# Fitting a minibinder to a fructose transporter subunit

How do you cover a greasy patch while satisfying the charges and exposed backbone around it? That is the problem posed by this site on bacterial PTS fructose transporter subunit IIA. All structures and binding outcomes here are computed, not measured.

Target: MSTPLITADLVAVDLDATDRDDATRQLIELLTAAGRVTDADGFHADVRAREAQMATGMPGGVGLPHARSAHVVEPSLAVGKLRQGVDWGAPDGPARLVFLIAAPDGAHGDHLKILAALARRLIHESFRTSLLEASDPATVADIVSREVVVS

Starting binder: QDEIFPYMVRLFPMFIPLDEKELNSFTDFVKEIKKMGLTEDQLEKVFEYLLEYASDEFKKGGFEYSIEEILQ

Modelled complex:
């Protein structure tokens, strides 16, 4: 069995963050604690650099911070449900759900495949609502694992 | 309730770095799709095509499309 994309340890259901940098840092802490990221500050710099090219806020209250990075061990997805909305650059308002996509540097297109698989579900309000209504990290991880399939 | 069109417009440039000519072509594609008044099922087919194109499987020779082939 390969390393799963997401586990309950990679989910924060009540993330108290003041801005996207703070939210991203807290999600990177989850990835680092789970052994998915080897250098939290280095990975954060890579995510920040990508976000600076084009903000990753999406319609329906979603943020998609992401990077391919030498500091990532395995393809991984961390999810945060924000206690309050945080500006992620979307045209329709602040993010309430954040999906941080981490991919190793040596696999071309891995982060794009994760982003595509996630996007197929994110276009549906019912998927976003099911995550917002889930009250615990294991339920969020189960929904995402079932719905977001990378081949 | 579904946000297929807004996601399509915002996501595609995240996948593929587009030069100015390619961005103009994508913009024209989006305008054409919007004018057609497609059903939600047809828009999902367009969205799936764009996701497949953006994945490594179809990234060759620039952005080309046939709306009729997409909608079959």
């Amino acid at each position: 069995m390969s390393t799963p994309l997401i586990t309950a340890d990679l989910v924060a259901v009540d993330l108290d963050a003041t801005d996207r940098d703070d939210a991203t840092r807290q999600l990177i802490e989850l990835l680092t604690a789970a052994g998915r990221v080897t250098d939290a500050d280095g990975f954060h710099a890579d995510v920040r650099a990508r976000e600076a090219q084009m903000a990753t806020g999406m319609p329906g209250g979603v943020g998609l911070p992401h990077a391919r990075s030498a500091h990532v061990v395995e393809p991984s997805l961390a999810v945060g449900k924000l206690r309050q909305g945080v500006d992620w650059g979307a045209p329709d308002g602040p993010a309430r759900l954040v999906f941080l996509i981490a991919a190793p540097d040596g696999a071309h297109g891995d982060h794009l495949k994760i982003l595509a698989a996630l996007a197929r579900r994110l276009i549906h309000e019912s998927f976003r609502t099911s995550l917002l209504e889930a009250s615990d990290p294991a339920t969020v991880a189960d929904i995402v694992s079932r719905e977001v399939v990378v081949s | 309730q579904d946000e297929i069109f807004p996601y399509m417009v915002r996501l595609f440039p995240m996948f593929i770095p587009l030069d100015e000519k390619e961005l103009n072509s994508f913009t024209d594609f989006v305008k054409e799709i919007k004018k057609m008044g497609l059903t939600e099922d047809q828009l999902e087919k367009v969205f799936e095509y764009l996701l497949e194109y953006a994945s490594d499987e179809f990234k060759k020779g620039g952005f080309e499309y046939s709306i009729e082939e997409i909608l079959q």

The binder's first helix lies against target Met58, Pro59 and a neighboring helix, which its third helix also meets. Mutations are always in the binder, and each variant is compared with its parent, the best design so far.

## Glutamate in place of Leu51, asparagine in place of Asp56

True or false: these mutations favor binding?

Prediction: False; they disfavor it. Third-helix Leu51 rests against target Ala116 and Arg120, while Asp56 has no steady partner. The variant's placement is uncertain, but burying a charge could be costly.

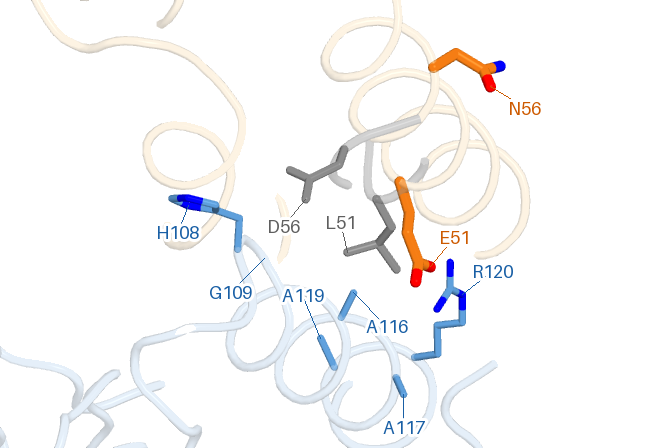
Glutamate 51 and asparagine 56 near target Ala116 and Arg120, with old side chains gray, new ones orange and target residues blue. Throughout, dashed lines are the polar contacts of just the one model drawn; some don't hold up in repeat predictions, and the text doesn't count them.

## Tyrosine in place of Leu51, glutamate in place of Asp56

Is this pair likely to strengthen binding?

Prediction: No, it probably weakens it. No reliable binding arrangement emerges. Tyrosine may be too bulky for leucine's spot against target Ala116.

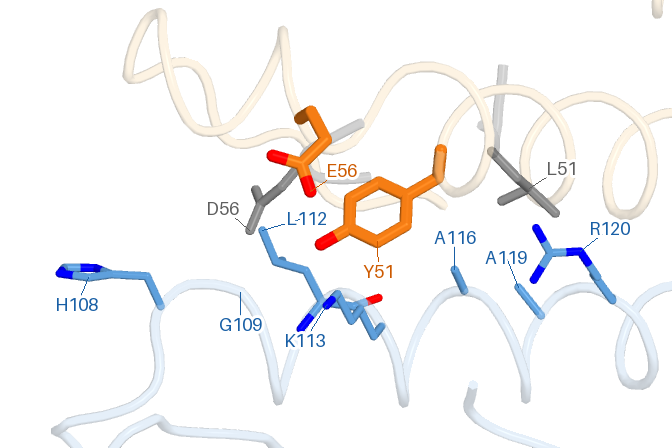
Tyrosine 51 and glutamate 56 near target Leu112, Ala116 and Arg120.

## Leucine in place of Phe47, methionine in place of Leu51

Does this variant bind more tightly or loosely?

Prediction: More loosely. Third-helix Phe47 covers target Ala119 and Ile123. Both replacements are hydrophobic, yet the variant cannot be placed reliably, suggesting that shape matters too.

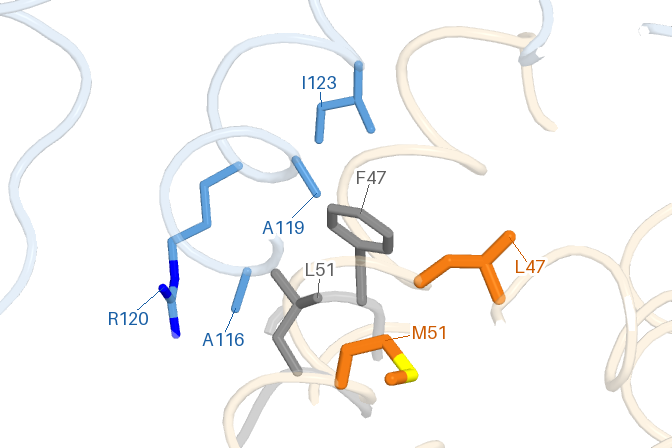
Leucine 47 and methionine 51 near target Ala116, Ala119 and Ile123.

## Tryptophan in place of Glu3, valine in place of Phe47

True or false: these changes help binding?

Prediction: False; they hinder it. Glu3, in the opening loop, forms a salt bridge with target Arg128. Tryptophan cannot, and valine lacks phenylalanine's reach. Either could matter, though the new geometry is uncertain.

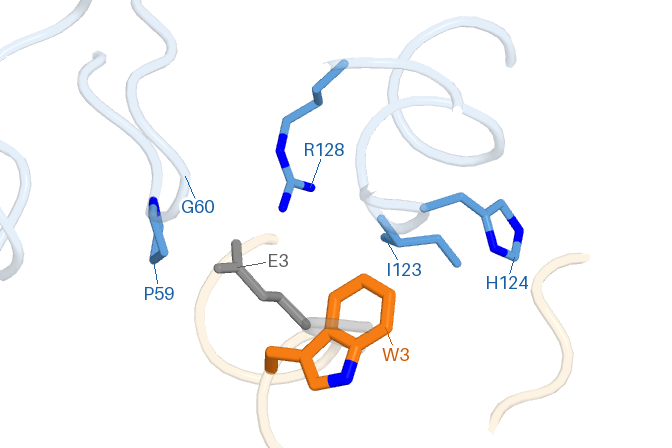
Tryptophan in place of Glu3, with target Pro59 and Arg128.

## Tryptophan in place of Tyr7, glycine in place of Phe58

Is stronger binding likely?

Prediction: Yes, and this variant becomes the parent. First-helix Trp7 keeps tyrosine's packing against target Met58, Pro59, Leu122 and Ile123, plus the hydrogen bond to Pro59's backbone, and adds target Leu64 and Ala119. The larger ring plausibly fills the pocket better. Loop position 58 has no steady contact either way, but may contribute.

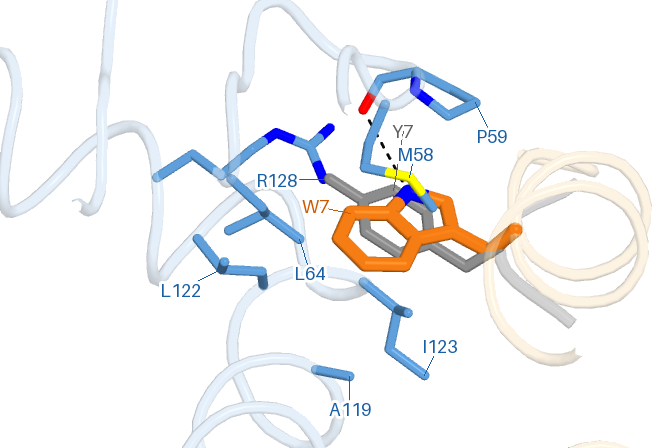
Tryptophan in place of Tyr7, among target Met58, Pro59, Leu64 and Ile123.

## Phenylalanine in place of Leu51, lysine in place of Glu52

Tighter or looser than the parent?

Prediction: Much looser, with no dependable placement. Lysine puts a positive charge where Glu52 pairs with target Arg120, and phenylalanine may crowd target Ala116 and Ala119.

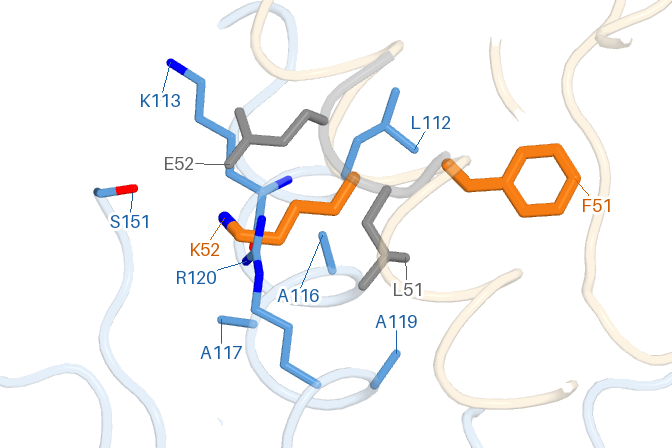
Phenylalanine 51 and lysine 52 near target Ala116 and Arg120.

## Alanine in place of Met14, arginine in place of Glu48

True or false: this pair favors binding?

Prediction: False; it strongly disfavors it. First-helix Met14 touches target Met54, Thr56 and Leu115, while third-helix Glu48 pairs with target Arg120. The variant's position is unresolved, but lost packing and charge repulsion are plausible causes.

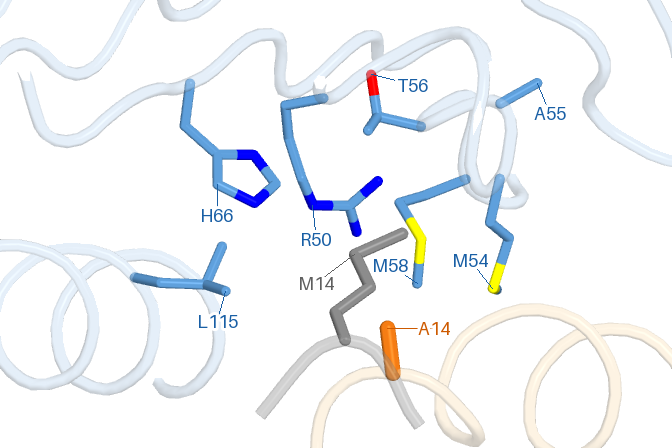
Alanine in place of Met14, near target Met54, Thr56 and Leu115.

## Isoleucine in place of Met14, aspartate in place of Glu48

Are these mutations likely to strengthen binding?

Prediction: No, they are probably neutral, so the parent stays. Aspartate keeps the salt bridge to target Arg120 but loses the packing. Ile14 gives up target Leu115, while its backbone hydrogen-bonds to target Arg50. Gains and losses may cancel.

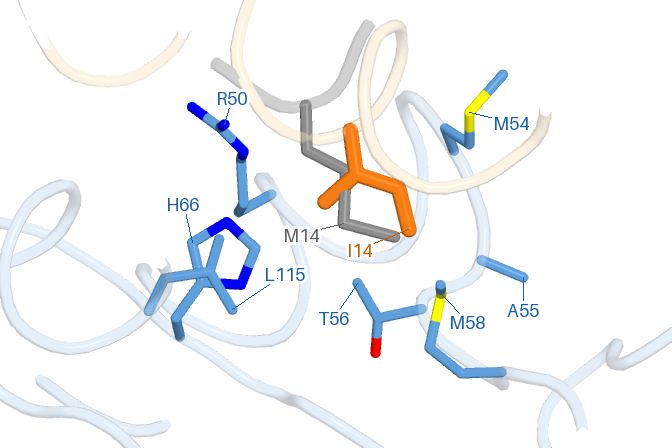
Isoleucine in place of Met14, near target Arg50, Met54 and Thr56.

## Phenylalanine in place of Pro13, leucine in place of Glu48

Is this a tighter or a looser binder?

Prediction: Looser. Leucine still lies against target Arg120 but cannot pair with its charge. In the first helix, Phe13 only grazes target Met54, where proline sits snugly. Either loss could be responsible.

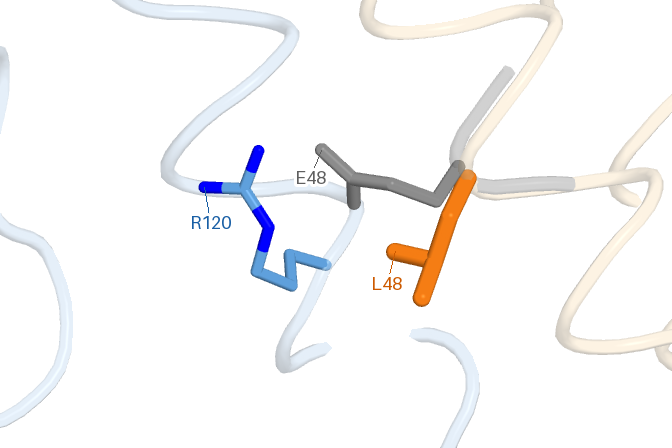
Leucine in place of Glu48, beside target Arg120.

## Methionine in place of Gln1, tyrosine in place of Phe15

True or false: binding benefits from these mutations?

Prediction: False; it suffers. Terminal Met1 gains contact with target Ile123 and His124. First-helix Tyr15 hydrogen-bonds to the backbone of target Leu112 and Ala116 but loses phenylalanine's packing against Ala116. The contacts do not readily explain the decline, though stripping water from a hydroxyl may be costly.

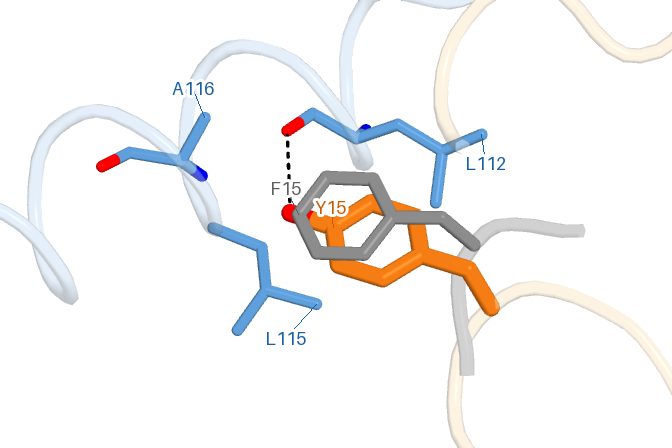
Tyrosine in place of Phe15, beside target Leu112, Leu115 and Ala116.

## Glutamine in place of Glu44, glycine in place of Glu48

Is this variant likely to bind more strongly?

Prediction: No, probably more weakly. Position 44 loses a glancing contact with target His124, and glycine abandons target Arg120. The binder shifts, gaining salt bridges to target Arg68 but lifting Phe47 off its patch, apparently a poor trade.

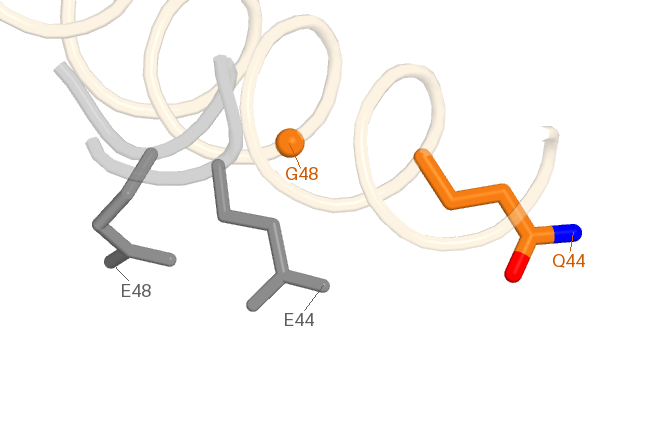
Glutamine 44 and glycine 48 with the parent overlaid, and no target residue close enough to draw.

## Methionine in place of Phe15, aspartate in place of Glu48

Does this pair tighten or loosen binding?

Prediction: It tightens it, and both mutations carry forward. Met15 keeps target Leu112, Leu115 and Ala116, and Asp48 keeps the salt bridge to target Arg120. Flexible methionine may fit better, but neither mutation is tested alone.

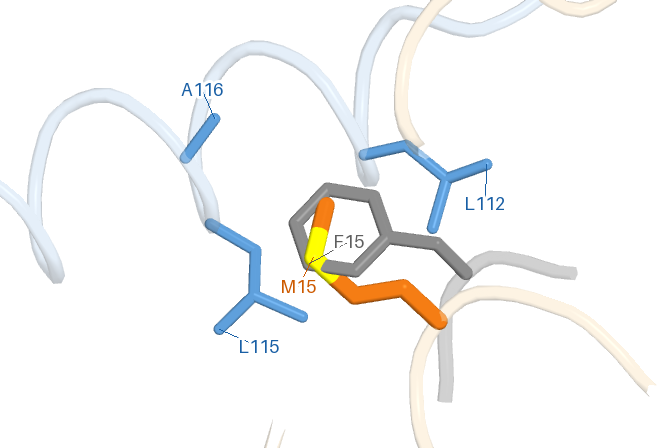
Methionine in place of Phe15, beside target Leu112, Leu115 and Ala116.

## Glycine in place of Trp7, valine in place of Leu11

True or false: these changes favor binding?

Prediction: False; they sharply disfavor it, leaving no trustworthy placement. Glycine removes the pocket-filling ring, and valine shortens a side chain touching target Met58 and Leu115. Both may also destabilize the first helix.

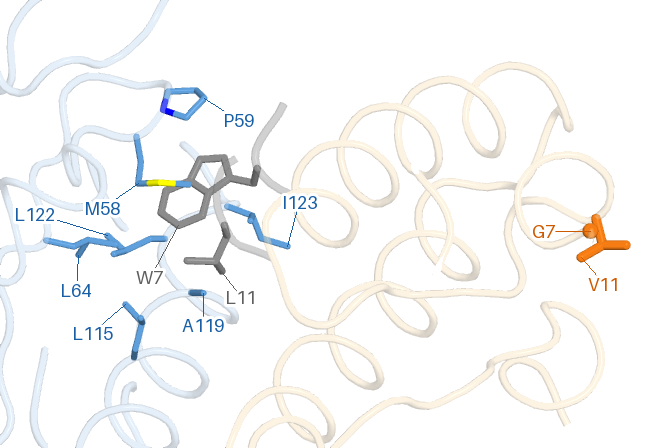
Glycine 7 and valine 11 near target Met58, Leu64 and Leu115.

## Valine in place of Ser55, glutamine in place of Glu57

Is this pair likely to improve binding?

Prediction: Yes, and this variant becomes the parent. Third-helix Val55 meets target Leu112 and Lys113, as serine does, but offers more hydrocarbon. Loop residue 57 trades a salt bridge with target Arg68 for contact with Leu112. Better coverage of that leucine may explain the gain.

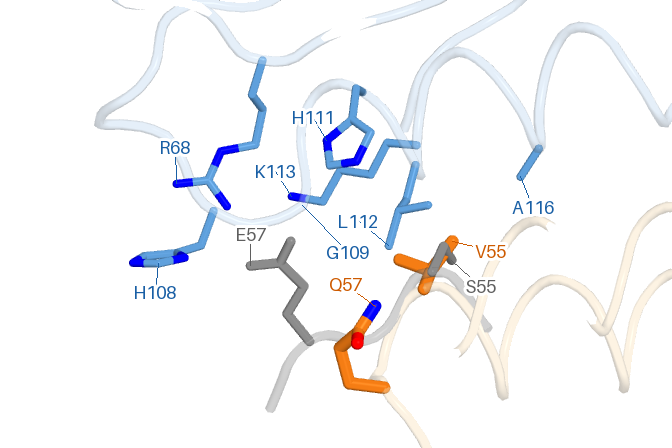
Valine 55 and glutamine 57 with target Arg68, Leu112 and Lys113.

## Aspartate in place of Glu3, arginine in place of Pro13

Is binding tighter or looser than the parent's?

Prediction: Looser. Asp3 retains the salt bridge to target Arg128 but loses packing against target Pro59 and a backbone hydrogen bond to target Ile123. Arg13 gains target Met54. Aspartate may be too short, though arginine could share the blame.

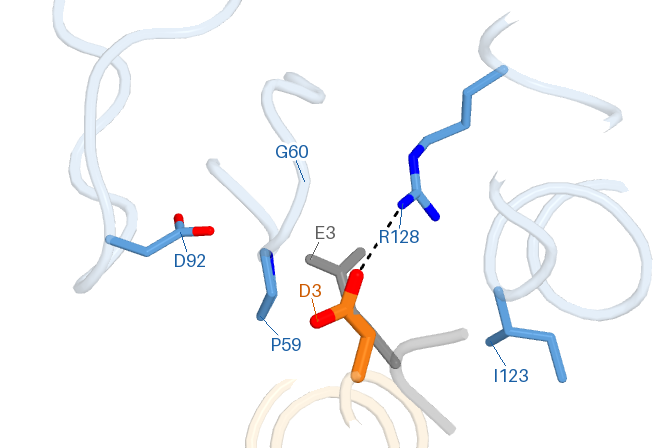
Aspartate in place of Glu3, near target Pro59, Ile123 and Arg128.

## Histidine in place of Phe47, glycine in place of Lys59

True or false: this pair helps binding?

Prediction: False; it hurts greatly, and the binding geometry becomes uncertain. Polar histidine probably suits target Ala119 and Ile123 poorly. Binder Lys59 has no steady target contact, but glycine could loosen its loop.

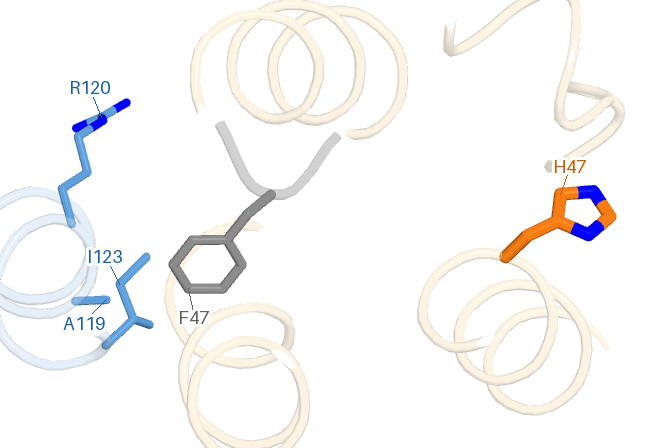
Histidine in place of Phe47, near target Ala119 and Ile123.

## Arginine in place of Pro13, isoleucine in place of Met14

Are these changes likely to strengthen binding?

Prediction: No, they probably weaken it. Arg13 gains target Met54, while Ile14 loses target Met58 and His66. In both Arg13 variants, Trp7 loses target Val62 and Met15 loses target Ala116, hinting that arginine disturbs the helix's seating.

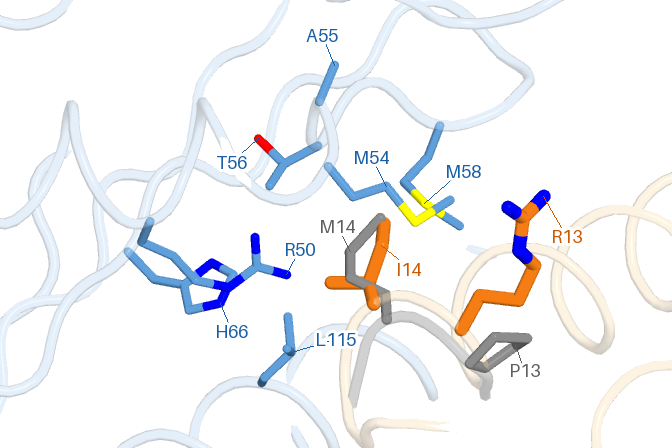
Arginine 13 and isoleucine 14 near target Met54, Met58 and His66.

## The resulting design

The best design, predicted to bind far better than the start, carries Trp7, Met15, Asp48, Val55, Gln57 and Gly58.

Final binder: QDEIFPWMVRLFPMMIPLDEKELNSFTDFVKEIKKMGLTEDQLEKVFDYLLEYAVDQGKKGGFEYSIEEILQ

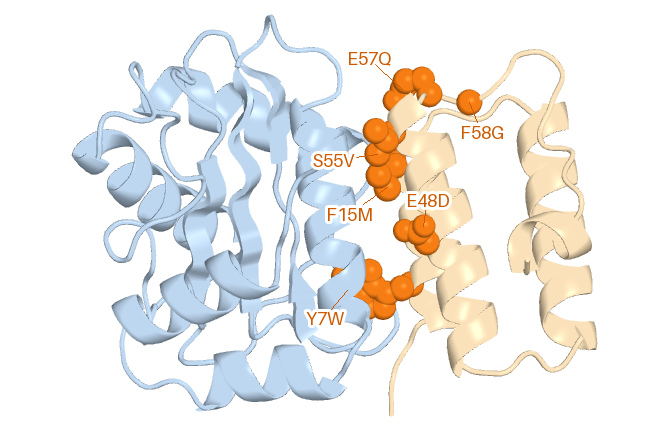
The final complex, with the target pale blue, the binder pale orange and mutated side chains as orange spheres.

## What this target wants

Because mutations come in pairs, preferences at single positions are inferences. On the binder's first helix, the predictions favor a large ring that can donate a hydrogen bond at position 7, leucine at 11 and flexible hydrophobic side chains at 14 and 15. Arg10, never varied, hydrogen-bonds to the target's loop backbone.

On the third helix, they favor nonpolar Phe47, Leu51 and Val55, with acids at 48 and 52 facing target Arg120. In the loops, they favor Glu3 beside target Arg128 and Gln57 against target Leu112.

They disfavor shrinking positions 7 and 11, reshaping or adding polarity at 47 and 51, adding bulk at 13, and removing or reversing the negative charges facing target Arg120.